# Mutations in an antibody Fv against a RiboL-PSP-HEPN domain-containing protein

The antibody Fv covered a largely helical surface, rich in arginine and lysine and bordered by loops, on a RiboL-PSP-HEPN domain-containing protein from Alphaproteobacteria. All structures and changes in binding described here came from computation, not experiment.

Target sequence, possibly one domain of the protein: MGRPELVPHLERIDILSQEMQKHIPISLKGVSDFRADLAGLLVVTIVASYESCVKETLISYSFKQSSKFSEYVGRRYDKLNSKIAVNDLCRYCNDFEPSARTKFNNNRKKRKDRINNSLGQDIEKKYQQILDWRHDFAHKALRNTTIEEAIEFHRYAKHVLFAFYDSFNSP

Starting Fv: VH: EVQLQQSGAELVRAGSSVKMSCKASGYTFIVFDMNWVKQRPGQGLEWIGYINPDSGDTKYNEKFKGKTTLTVDKSSSTAYMQLRSLTSEDSAVYFCARDWDTVSSYALGYWGQGTTLTVSS VL: DISMTQGTSSLSARLGDRVTISCRASQDVLDEFNWYQQKPDGTVSLLIYYADVLQSGVPSRFSGSGSGTDYSLTISTLEQEDIATYFCQQTLVFPLTFGGGTKLEIK

Here is the predicted structure of the unmutated complex.
């Protein structure tokens, strides 16, 4: 399944992380405080990209219904202010139709069970941890992760966004 | 332009070891994992493992653990694979392959030309 | 391990034909699925990742589809340079695993 509306936003995470690793590699000495700050900024960017993915999902779905509806959705969901926790996504599903919520619950469970059984990774905990790191960095100036850890958590957390997208845009 | 230039064909005796190389150019070597893939004649592709050139950390397919050692030389932007205790089952083409430009996927975006290994009795 | 089965090891078609190559995973791979092309000279290239996202520079006649355990690569209008062996791959679970390949020939 292609998710073309999400690709540009996920690519921004790729580009930023690659530039950080290129210029400030893990092996470079004397820069540990700077790397900690970069990890915080990376997490801010990850969450901003996730927010854009949520908006694009809702806009893409609403456009299939009508262009006027998509314009309304674009205005209504313009500022999510990091309200993209799983419970927030469930609320957005309910705002549109009950079948989207049921699909989202099923899609999340399928991805969570499959990845947990194979890799021992809980996608929803990883997703929430990224949101918590962003919150702690932005509001408390806490630097609780590394560039490498944030990238690894993103690898699993993205499946929450795929589950959300597929709940509206399944084939 | 991303290029992966592999060392030349090897003809070696059973029981010996071989070390082949993969020289990278056109990108920042330490940013992307280097993967290795085996292709036996008339057969499909088998993933061997990868190495992170920055940290030196490796991940191996369990089937190749103990058979293979992956290393890098950062200063020359070169990845190496050593195979030990060679048997006829090790006769194959071996590819190095770099991850594609995504941190969330293990797609193999760039491939070397392959190194042919022939193990004689 | 997740096994990847390409049900057809060899396939012949005429220039201009629509060609579909199938691959089945032994378990749901959640679209963590790629297609590769190996030319007769041995050169390997990534065509498609995430089941249906075309790699940069890949002609638009190639497309990927499928979900769960069943995936397909389609060439809408077969061209001479498409003579190659095509491999599927899953990347959800280590070890990463490939299909056995489908060799495409021109009639």
């Amino acid at each position: 399944m292609g998710r073309p509306e999400l690709v540009p936003h996920l690519e921004r995470i790729d580009i930023l992380s690659q530039e950080m690793q290129k210029h400030i590699p893990i092996s470079l000495k004397g820069v540990s405080d700077f790397r900690a700050d970069l990890a915080g900024l990376l997490v801010v960017t990850i969450v901003a990209s996730y927010e854009s993915c949520v908006k694009e999902t809702l806009i893409s779905y609403s456009f299939k219904q009508s262009s006027k509806f998509s314009e309304y959705v674009g205005r209504r969901y313009d500022k999510l202010n990091s309200k993209i926790a799983v419970n927030d996504l469930c609320r957005y599903c309910n705002d549109f139709e009950p079948s989207a919520r049921t699909k989202f619950n099923n899609n999340r469970k399928k991805r969570k069970d499959r990845i947990n059984n194979s890799l021992g990774q809980d996608i929803e905990k990883k997703y929430q941890q990224i949101l918590d790191w962003r919150h702690d960095f932005a509001h408390k100036a806490l630097r609780n992760t590394t560039i490498e850890e944030a990238i690894e958590f993103h690898r699993y957390a993205k499946h929450v966004l795929f589950a959300f997208y597929d709940s509206f845009n399944s084939p | 332009e991303v290029q992966l230039q592999q060392s030349g064909a090897e003809l070696v005796r059973a029981g010996s070891s071989v070390k082949m190389s993969c020289k990278a150019s056109g990108y920042t070597f330490i940013v992307f994992d280097m993967n290795w893939v085996k292709q036996r004649p008339g057969q499909g592709l088998e993933w061997i493992g990868y190495i992170n050139p920055d940290s030196g950390d490796t991940k191996y397919n369990e089937k190749f653990k103990g058979k293979t050692t992956l290393t890098v030389d950062k200063s020359s932007s070169t990845a190496y694979m050593q195979l030990r205790s060679l048997t006829s089952e090790d006769s194959a083409v071996y590819f190095c392959a770099r991850d594609w430009d995504t941190v969330s996927s293990y797609a193999l975006g760039y491939w070397g030309q392959g190194t042919t290994l022939t193990v004689s009795s | 391990d997740i096994s990847m089965t390409q049900g057809t090891s060899s396939l012949s078609a005429r220039l201009g034909d629509r060609v579909t190559i199938s691959c089945r995973a032994s378990q749901d791979v959640l679209d963590e699925f790629n297609w590769y092309q190996q030319k007769p000279d041995g050169t390997v290239s990534l065509l498609i990742y995430y089941a249906d996202v075309l790699q940069s520079g890949v002609p638009s006649r190639f497309s990927g589809s499928g979900s769960g355990t069943d995936y397909s690569l389609t060439i809408s209008t077969l061209e001479q340079e498409d003579i190659a062996t095509y491999f599927c791959q899953q990347t959800l679970v280590f070890p990463l695993t490939f299909g056995g390949g489908t060799k495409l020939e021109i009639k």

Residues were numbered sequentially along each chain, not by an antibody convention. Each variant was built on and compared with the reference, meaning the best design up to that point.

## Heavy-chain S105D and light-chain A51V

Heavy-chain S105 in CDR-H3 only grazed target R155, and light-chain A51 in CDR-L2 scarcely reached target M1. S105D and A51V were evaluated together for their effect on binding, and the prediction was unfavorable.

The valine packed against M1, but the aspartate found no stable partner despite the nearby arginine. These contacts did not explain the loss, and neither mutation could be singled out.

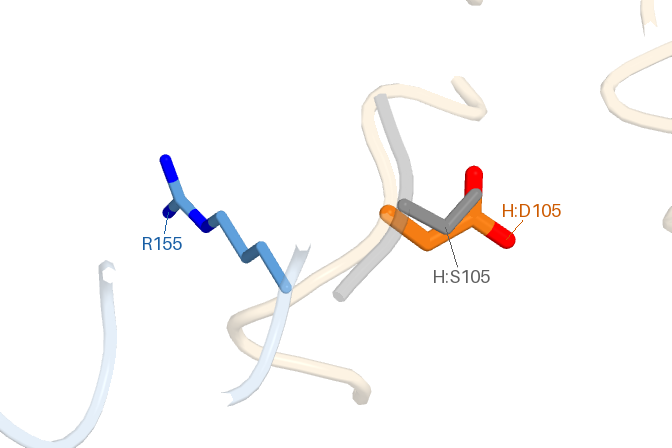
Heavy-chain S105D near target R155, with the old side chain in gray, the new one in orange and the target residue in blue. These views use one predicted model apiece and draw its polar contacts as dashes; only those that persist from model to model count as bonds in the text.

## Light-chain D31N

Light-chain D31 in CDR-L1 formed a salt bridge with target R3. Taken alone, D31N was predicted to make binding far weaker than in the reference.

The variant could not be placed reliably on the target. Asparagine preserves the size of aspartate but removes its charge, so the attraction to R3 was probably important.

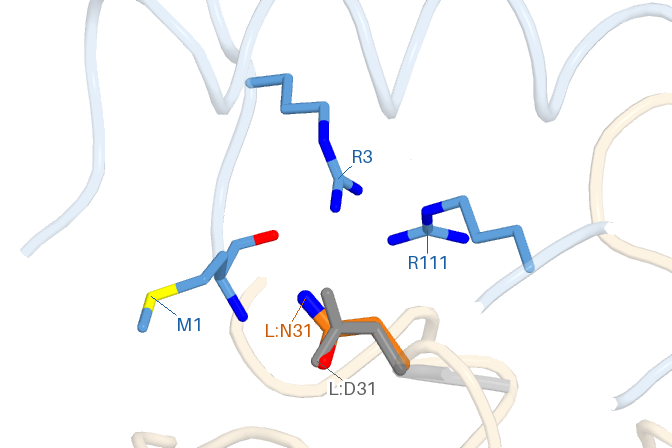
Light-chain D31N, laid onto the earlier design's pose, with target M1, R3 and R111.

## Heavy-chain S105P

Proline replaced heavy-chain S105, which lay just within reach of target R155. In the model, the Fv bearing S105P engaged the target far less tightly than the reference did.

No dependable binding geometry emerged. Proline restricts the backbone and removes its amide hydrogen, and may have distorted CDR-H3. A role for this serine in loop shape would also fit the earlier aspartate variant.

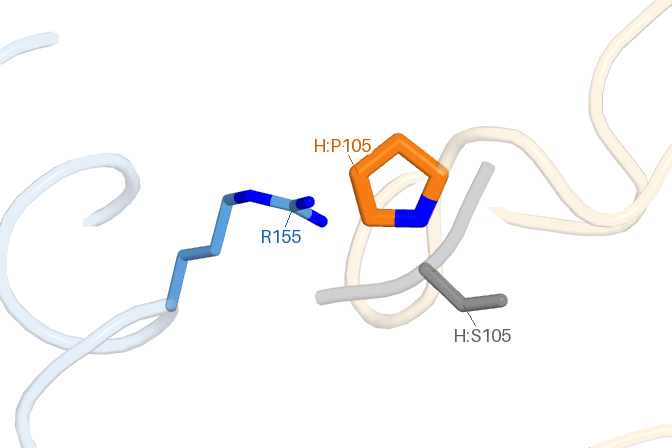
Heavy-chain S105P, superimposed on the earlier design's pose, near target R155.

## Heavy-chain T102S

Heavy-chain T102 in CDR-H3 rested against target D14. When T102S was assessed, its predicted effect on binding was roughly neutral, and the reference was retained.

The serine formed a hydrogen bond with D14. The threonine methyl group thus appeared dispensable when the hydroxyl remained.

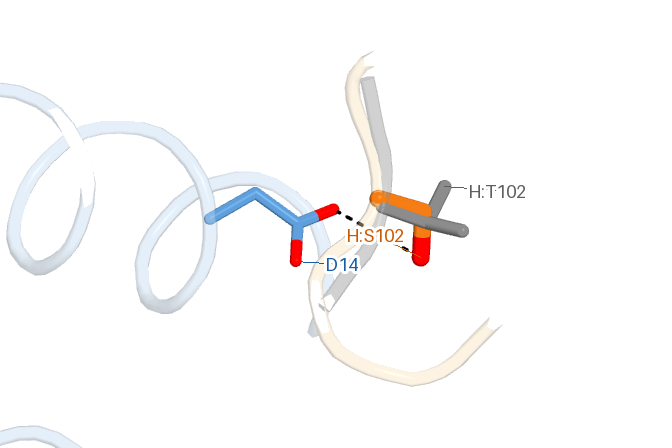
Heavy-chain T102S beside target D14.

## Light-chain L30M and Y50D

Light-chain L30 in CDR-L1 nestled among target R111, R114, I115 and H159, while light-chain Y50 in CDR-L2 brushed target K158. The variant combining L30M and Y50D was expected to bind far less tightly than the reference.

Its position on the target was uncertain. Flexible methionine may have fitted the leucine site poorly, or losing the aromatic ring may have been costly, but the two effects were not separated.

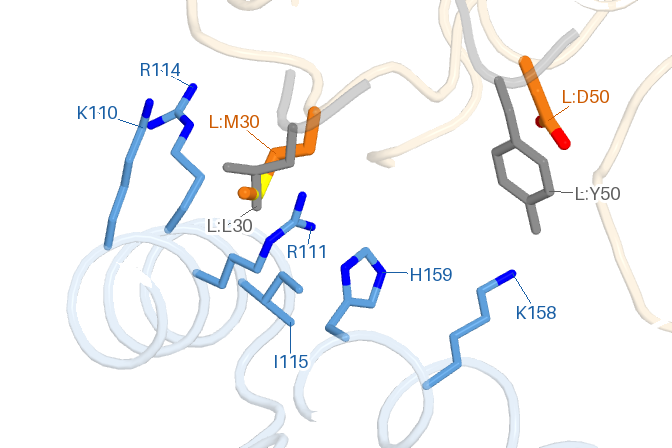
Light-chain L30M and Y50D with target K110, R111, R114, I115, K158 and H159.

## Heavy-chain T102I

Heavy-chain T102, which lay against target D14, was changed to isoleucine. The Fv bearing T102I was computed to hold the target much more weakly than the reference did.

No reliable complex was obtained. Given that serine was tolerated, the likely problem was a larger, wholly nonpolar side chain beside the D14 carboxylate.

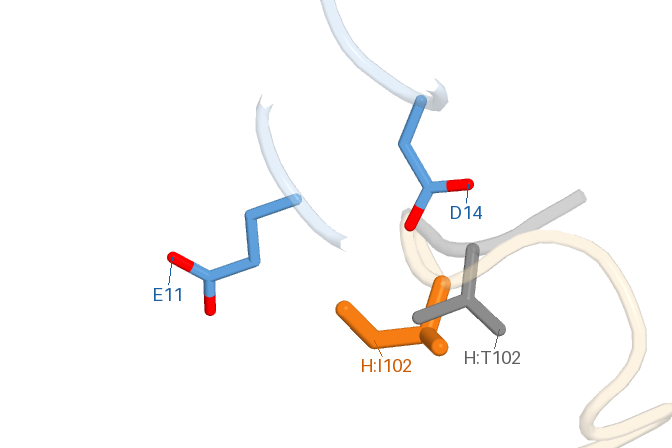
Heavy-chain T102I with target E11 and D14.

## Light-chain L30I

L30I put an isomer of leucine at the light-chain position that contacted target R111, R114, I115 and H159. Its predicted effect on binding was strongly unfavorable.

New contacts could not be assigned with confidence. Isoleucine has the volume of leucine but branches closer to the backbone, suggesting that this site required a particular shape as well as hydrophobicity. The methionine-containing variant was consistent with that reading.

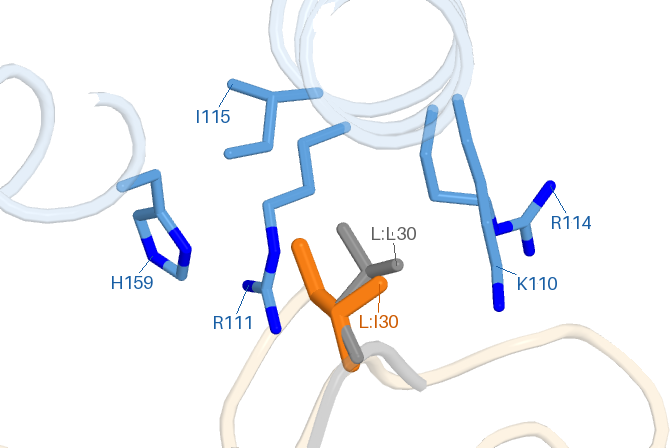
Light-chain L30I among target K110, R111, R114, I115 and H159.

## Heavy-chain S55Q

Heavy-chain S55 in CDR-H2 made only marginal contact with target I26. On its own, S55Q gave a variant predicted to bind less tightly than the reference.

The glutamine did pack against I26, so added contact was not sufficient. Confining a long polar side chain against a hydrophobic residue may have cost more than it returned.

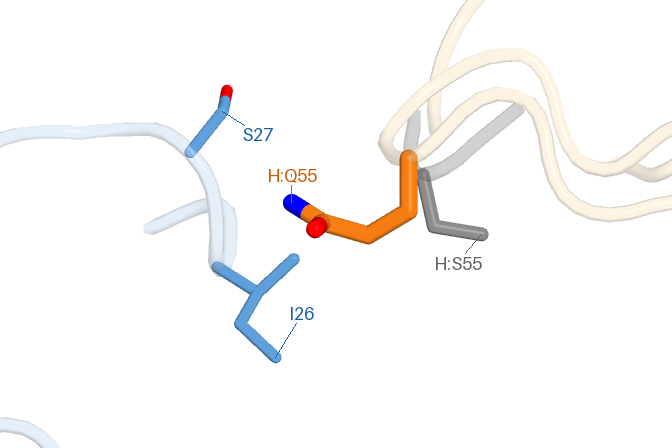
Heavy-chain S55Q beside target I26 and S27.

## Heavy-chain S104T and Y106R

In CDR-H3, heavy-chain S104 made backbone hydrogen bonds to target R155 and K158 and packed against the latter, while heavy-chain Y106 leaned on R155. The Fv bearing S104T and Y106R was predicted to engage the target more tightly than the reference did, and it became the new reference.

The threonine kept only the backbone bond to K158. The arginine still packed against R155, bringing two positive charges close together. These contacts offered no clear explanation for the gain, which could be credited only to the pair.

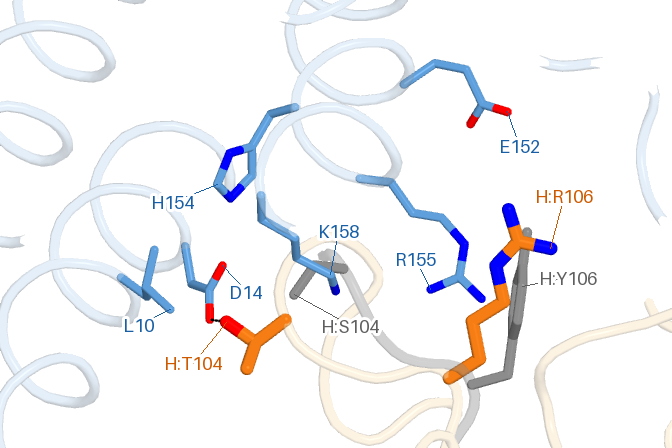
Heavy-chain S104T and Y106R with target L10, D14, E152, H154, R155 and K158.

## Light-chain D52Y

Light-chain D52 in CDR-L2 touched target M1 and hydrogen-bonded to the backbone of target G2. D52Y was evaluated, and the computed effect on binding was favorable, so it joined S104T and Y106R in the reference.

The tyrosine gave up the hydrogen bond and packed against both M1 and G2. Elsewhere, heavy-chain V31 lost contact with target Q21, light-chain D31 lost a salt bridge it had gained with target R111, and the charges of heavy-chain R106 and target R155 were no longer close. The broad ring may have covered the target's N-terminal residues well enough to outweigh the lost contacts.

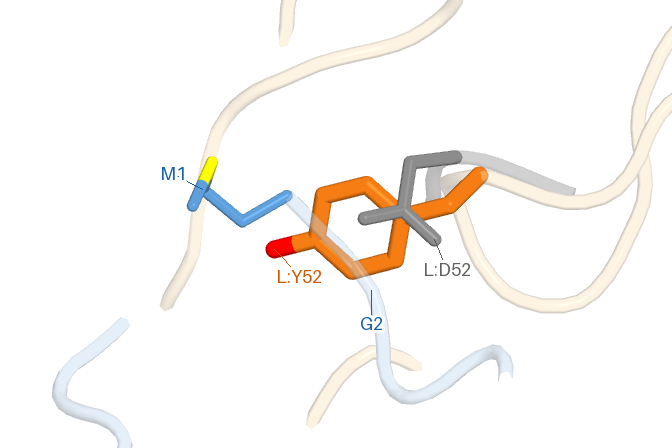
Light-chain D52Y with target M1 and G2.

## Heavy-chain F32D and light-chain E32Q

Heavy-chain F32 in CDR-H1 lay against target Q18, and light-chain E32 in CDR-L1 formed salt bridges with target R155 and K158. Taken together, F32D and E32Q were expected to leave binding far weaker than in the reference.

The model settled on no convincing arrangement. Removing aromatic packing, neutralizing a partner of two basic residues, or both could have been responsible.

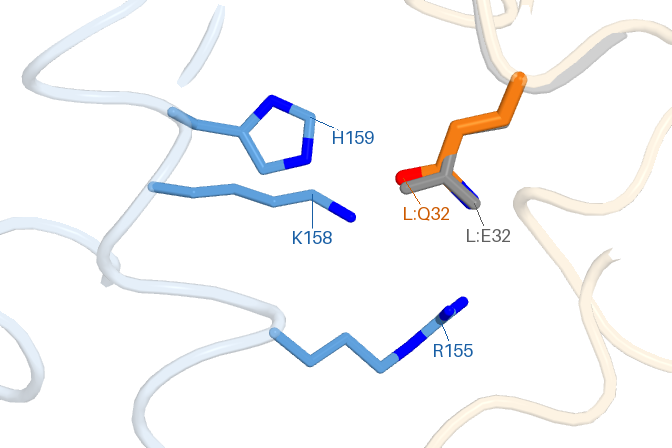
Light-chain E32Q, laid onto the earlier design's pose, with target R155, K158 and H159.

## Heavy-chain F32K and D54M

Heavy-chain F32 contacted target Q18. Heavy-chain D54 in CDR-H2 packed against target P25 and I26 and hydrogen-bonded to the I26 and S27 backbone and the S27 side chain. The Fv bearing F32K and D54M was modelled as engaging the target far less tightly than the reference did.

The lysine hardly reached Q18, and the methionine retained only packing against I26. Heavy-chain V31 exchanged target Q18 for Q21, and heavy-chain K74 lost a hydrogen bond to S27. Heavy-chain D101 gained one to Q18, and heavy-chain R106 again approached the charge of target R155. Losing the polar bonds to the target loop plausibly contributed, although the missing ring may also have mattered.

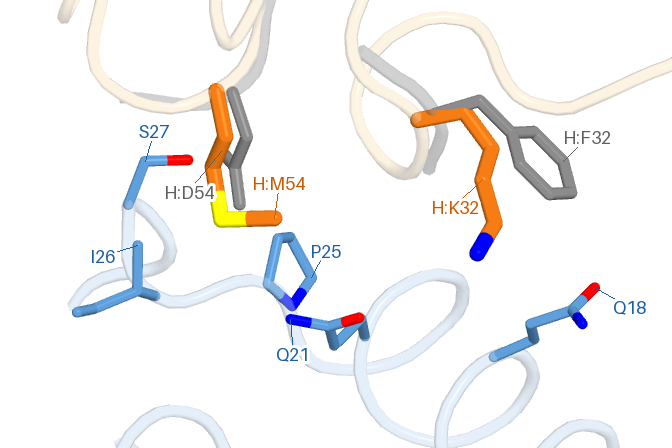
Heavy-chain D54M and F32K with target Q18, Q21, P25, I26 and S27.

## Heavy-chain D101G

Heavy-chain D101 in CDR-H3 hydrogen-bonded through its backbone to target Q18. D101G was assessed for its effect on binding, and the prediction was favorable. The mutation was carried into the reference.

The glycine had no persistent target contact, heavy-chain D54 lost its packing against target P25, and heavy-chain R106 came near the like charge of target R155. The contacts therefore did not account for the gain. Glycine may have relaxed the loop or removed a poorly placed charge.

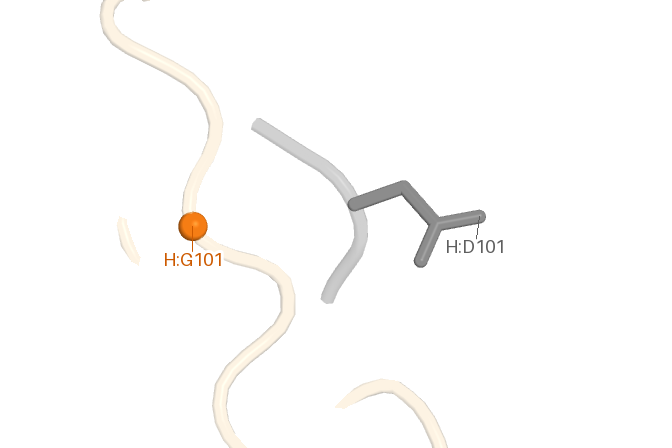
Heavy-chain D101G, with the old Fv laid onto the new pose and no target residue close enough to be drawn.

## Heavy-chain D54E and light-chain Q27R

Heavy-chain D54 hydrogen-bonded to target S27 and the backbone of target I26, while light-chain Q27 in CDR-L1 packed against and hydrogen-bonded to target R114. The variant with D54E and Q27R was predicted to bind far less tightly than the reference.

The glutamate kept those bonds, added one to the S27 backbone and packed against target P25. The arginine still touched R114 but replaced a hydrogen bond with a like-charge pairing. Light-chain L30 lost contact with target H159, while light-chain D31 regained its salt bridge to target R111. Repulsion at R114 was a plausible cause, although a penalty from the longer glutamate could not be excluded.

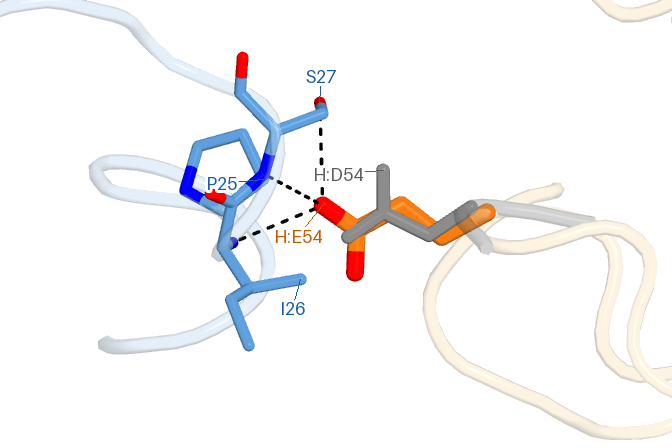
Heavy-chain D54E with target P25, I26 and S27.

## Heavy-chain D101G, S104T and Y106R with light-chain D52Y

The best design carried these four mutations. It had a confidently modelled interface and was predicted to bind far better than the starting Fv.

Final Fv: VH: EVQLQQSGAELVRAGSSVKMSCKASGYTFIVFDMNWVKQRPGQGLEWIGYINPDSGDTKYNEKFKGKTTLTVDKSSSTAYMQLRSLTSEDSAVYFCARDWGTVTSRALGYWGQGTTLTVSS VL: DISMTQGTSSLSARLGDRVTISCRASQDVLDEFNWYQQKPDGTVSLLIYYAYVLQSGVPSRFSGSGSGTDYSLTISTLEQEDIATYFCQQTLVFPLTFGGGTKLEIK

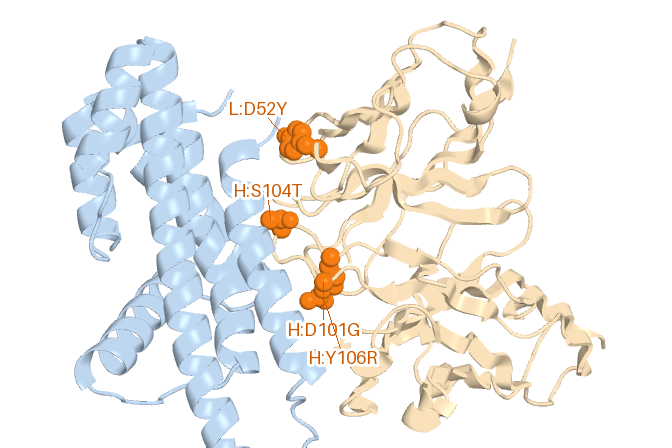
The whole final complex, with the target in pale blue, the Fv in pale orange and side chains that differ from the start as orange spheres.

On the target's basic surface, the predictions favored leucine at light-chain 30, fitted among target R111, R114, I115 and H159, and a negative charge at light-chain 31, opposite target R3. They preferred tyrosine to aspartate at light-chain 52, over target M1 and G2. In the final model, light-chain Y49 also hydrogen-bonded to target E11, light-chain Y50 met target F162, and heavy-chain V103 contacted target D14, H154 and K158.

Evidence from paired mutations alone supported keeping aromatic heavy-chain F32 against target Q18, heavy-chain D54 bonded to the target's I26–S27 loop, and neutral, polar light-chain Q27 beside target R114. The same applied to acidic light-chain E32, although its salt bridges were absent from the final model.

In heavy-chain CDR-H3, the predictions favored glycine at 101, a small hydroxyl-bearing residue at 102, serine at 105, and T104 together with R106. They argued against proline at heavy-chain 105, nonpolar bulk at heavy-chain 102, glutamine at heavy-chain 55, and even conservative changes to the shape of light-chain L30 or the charge of light-chain D31.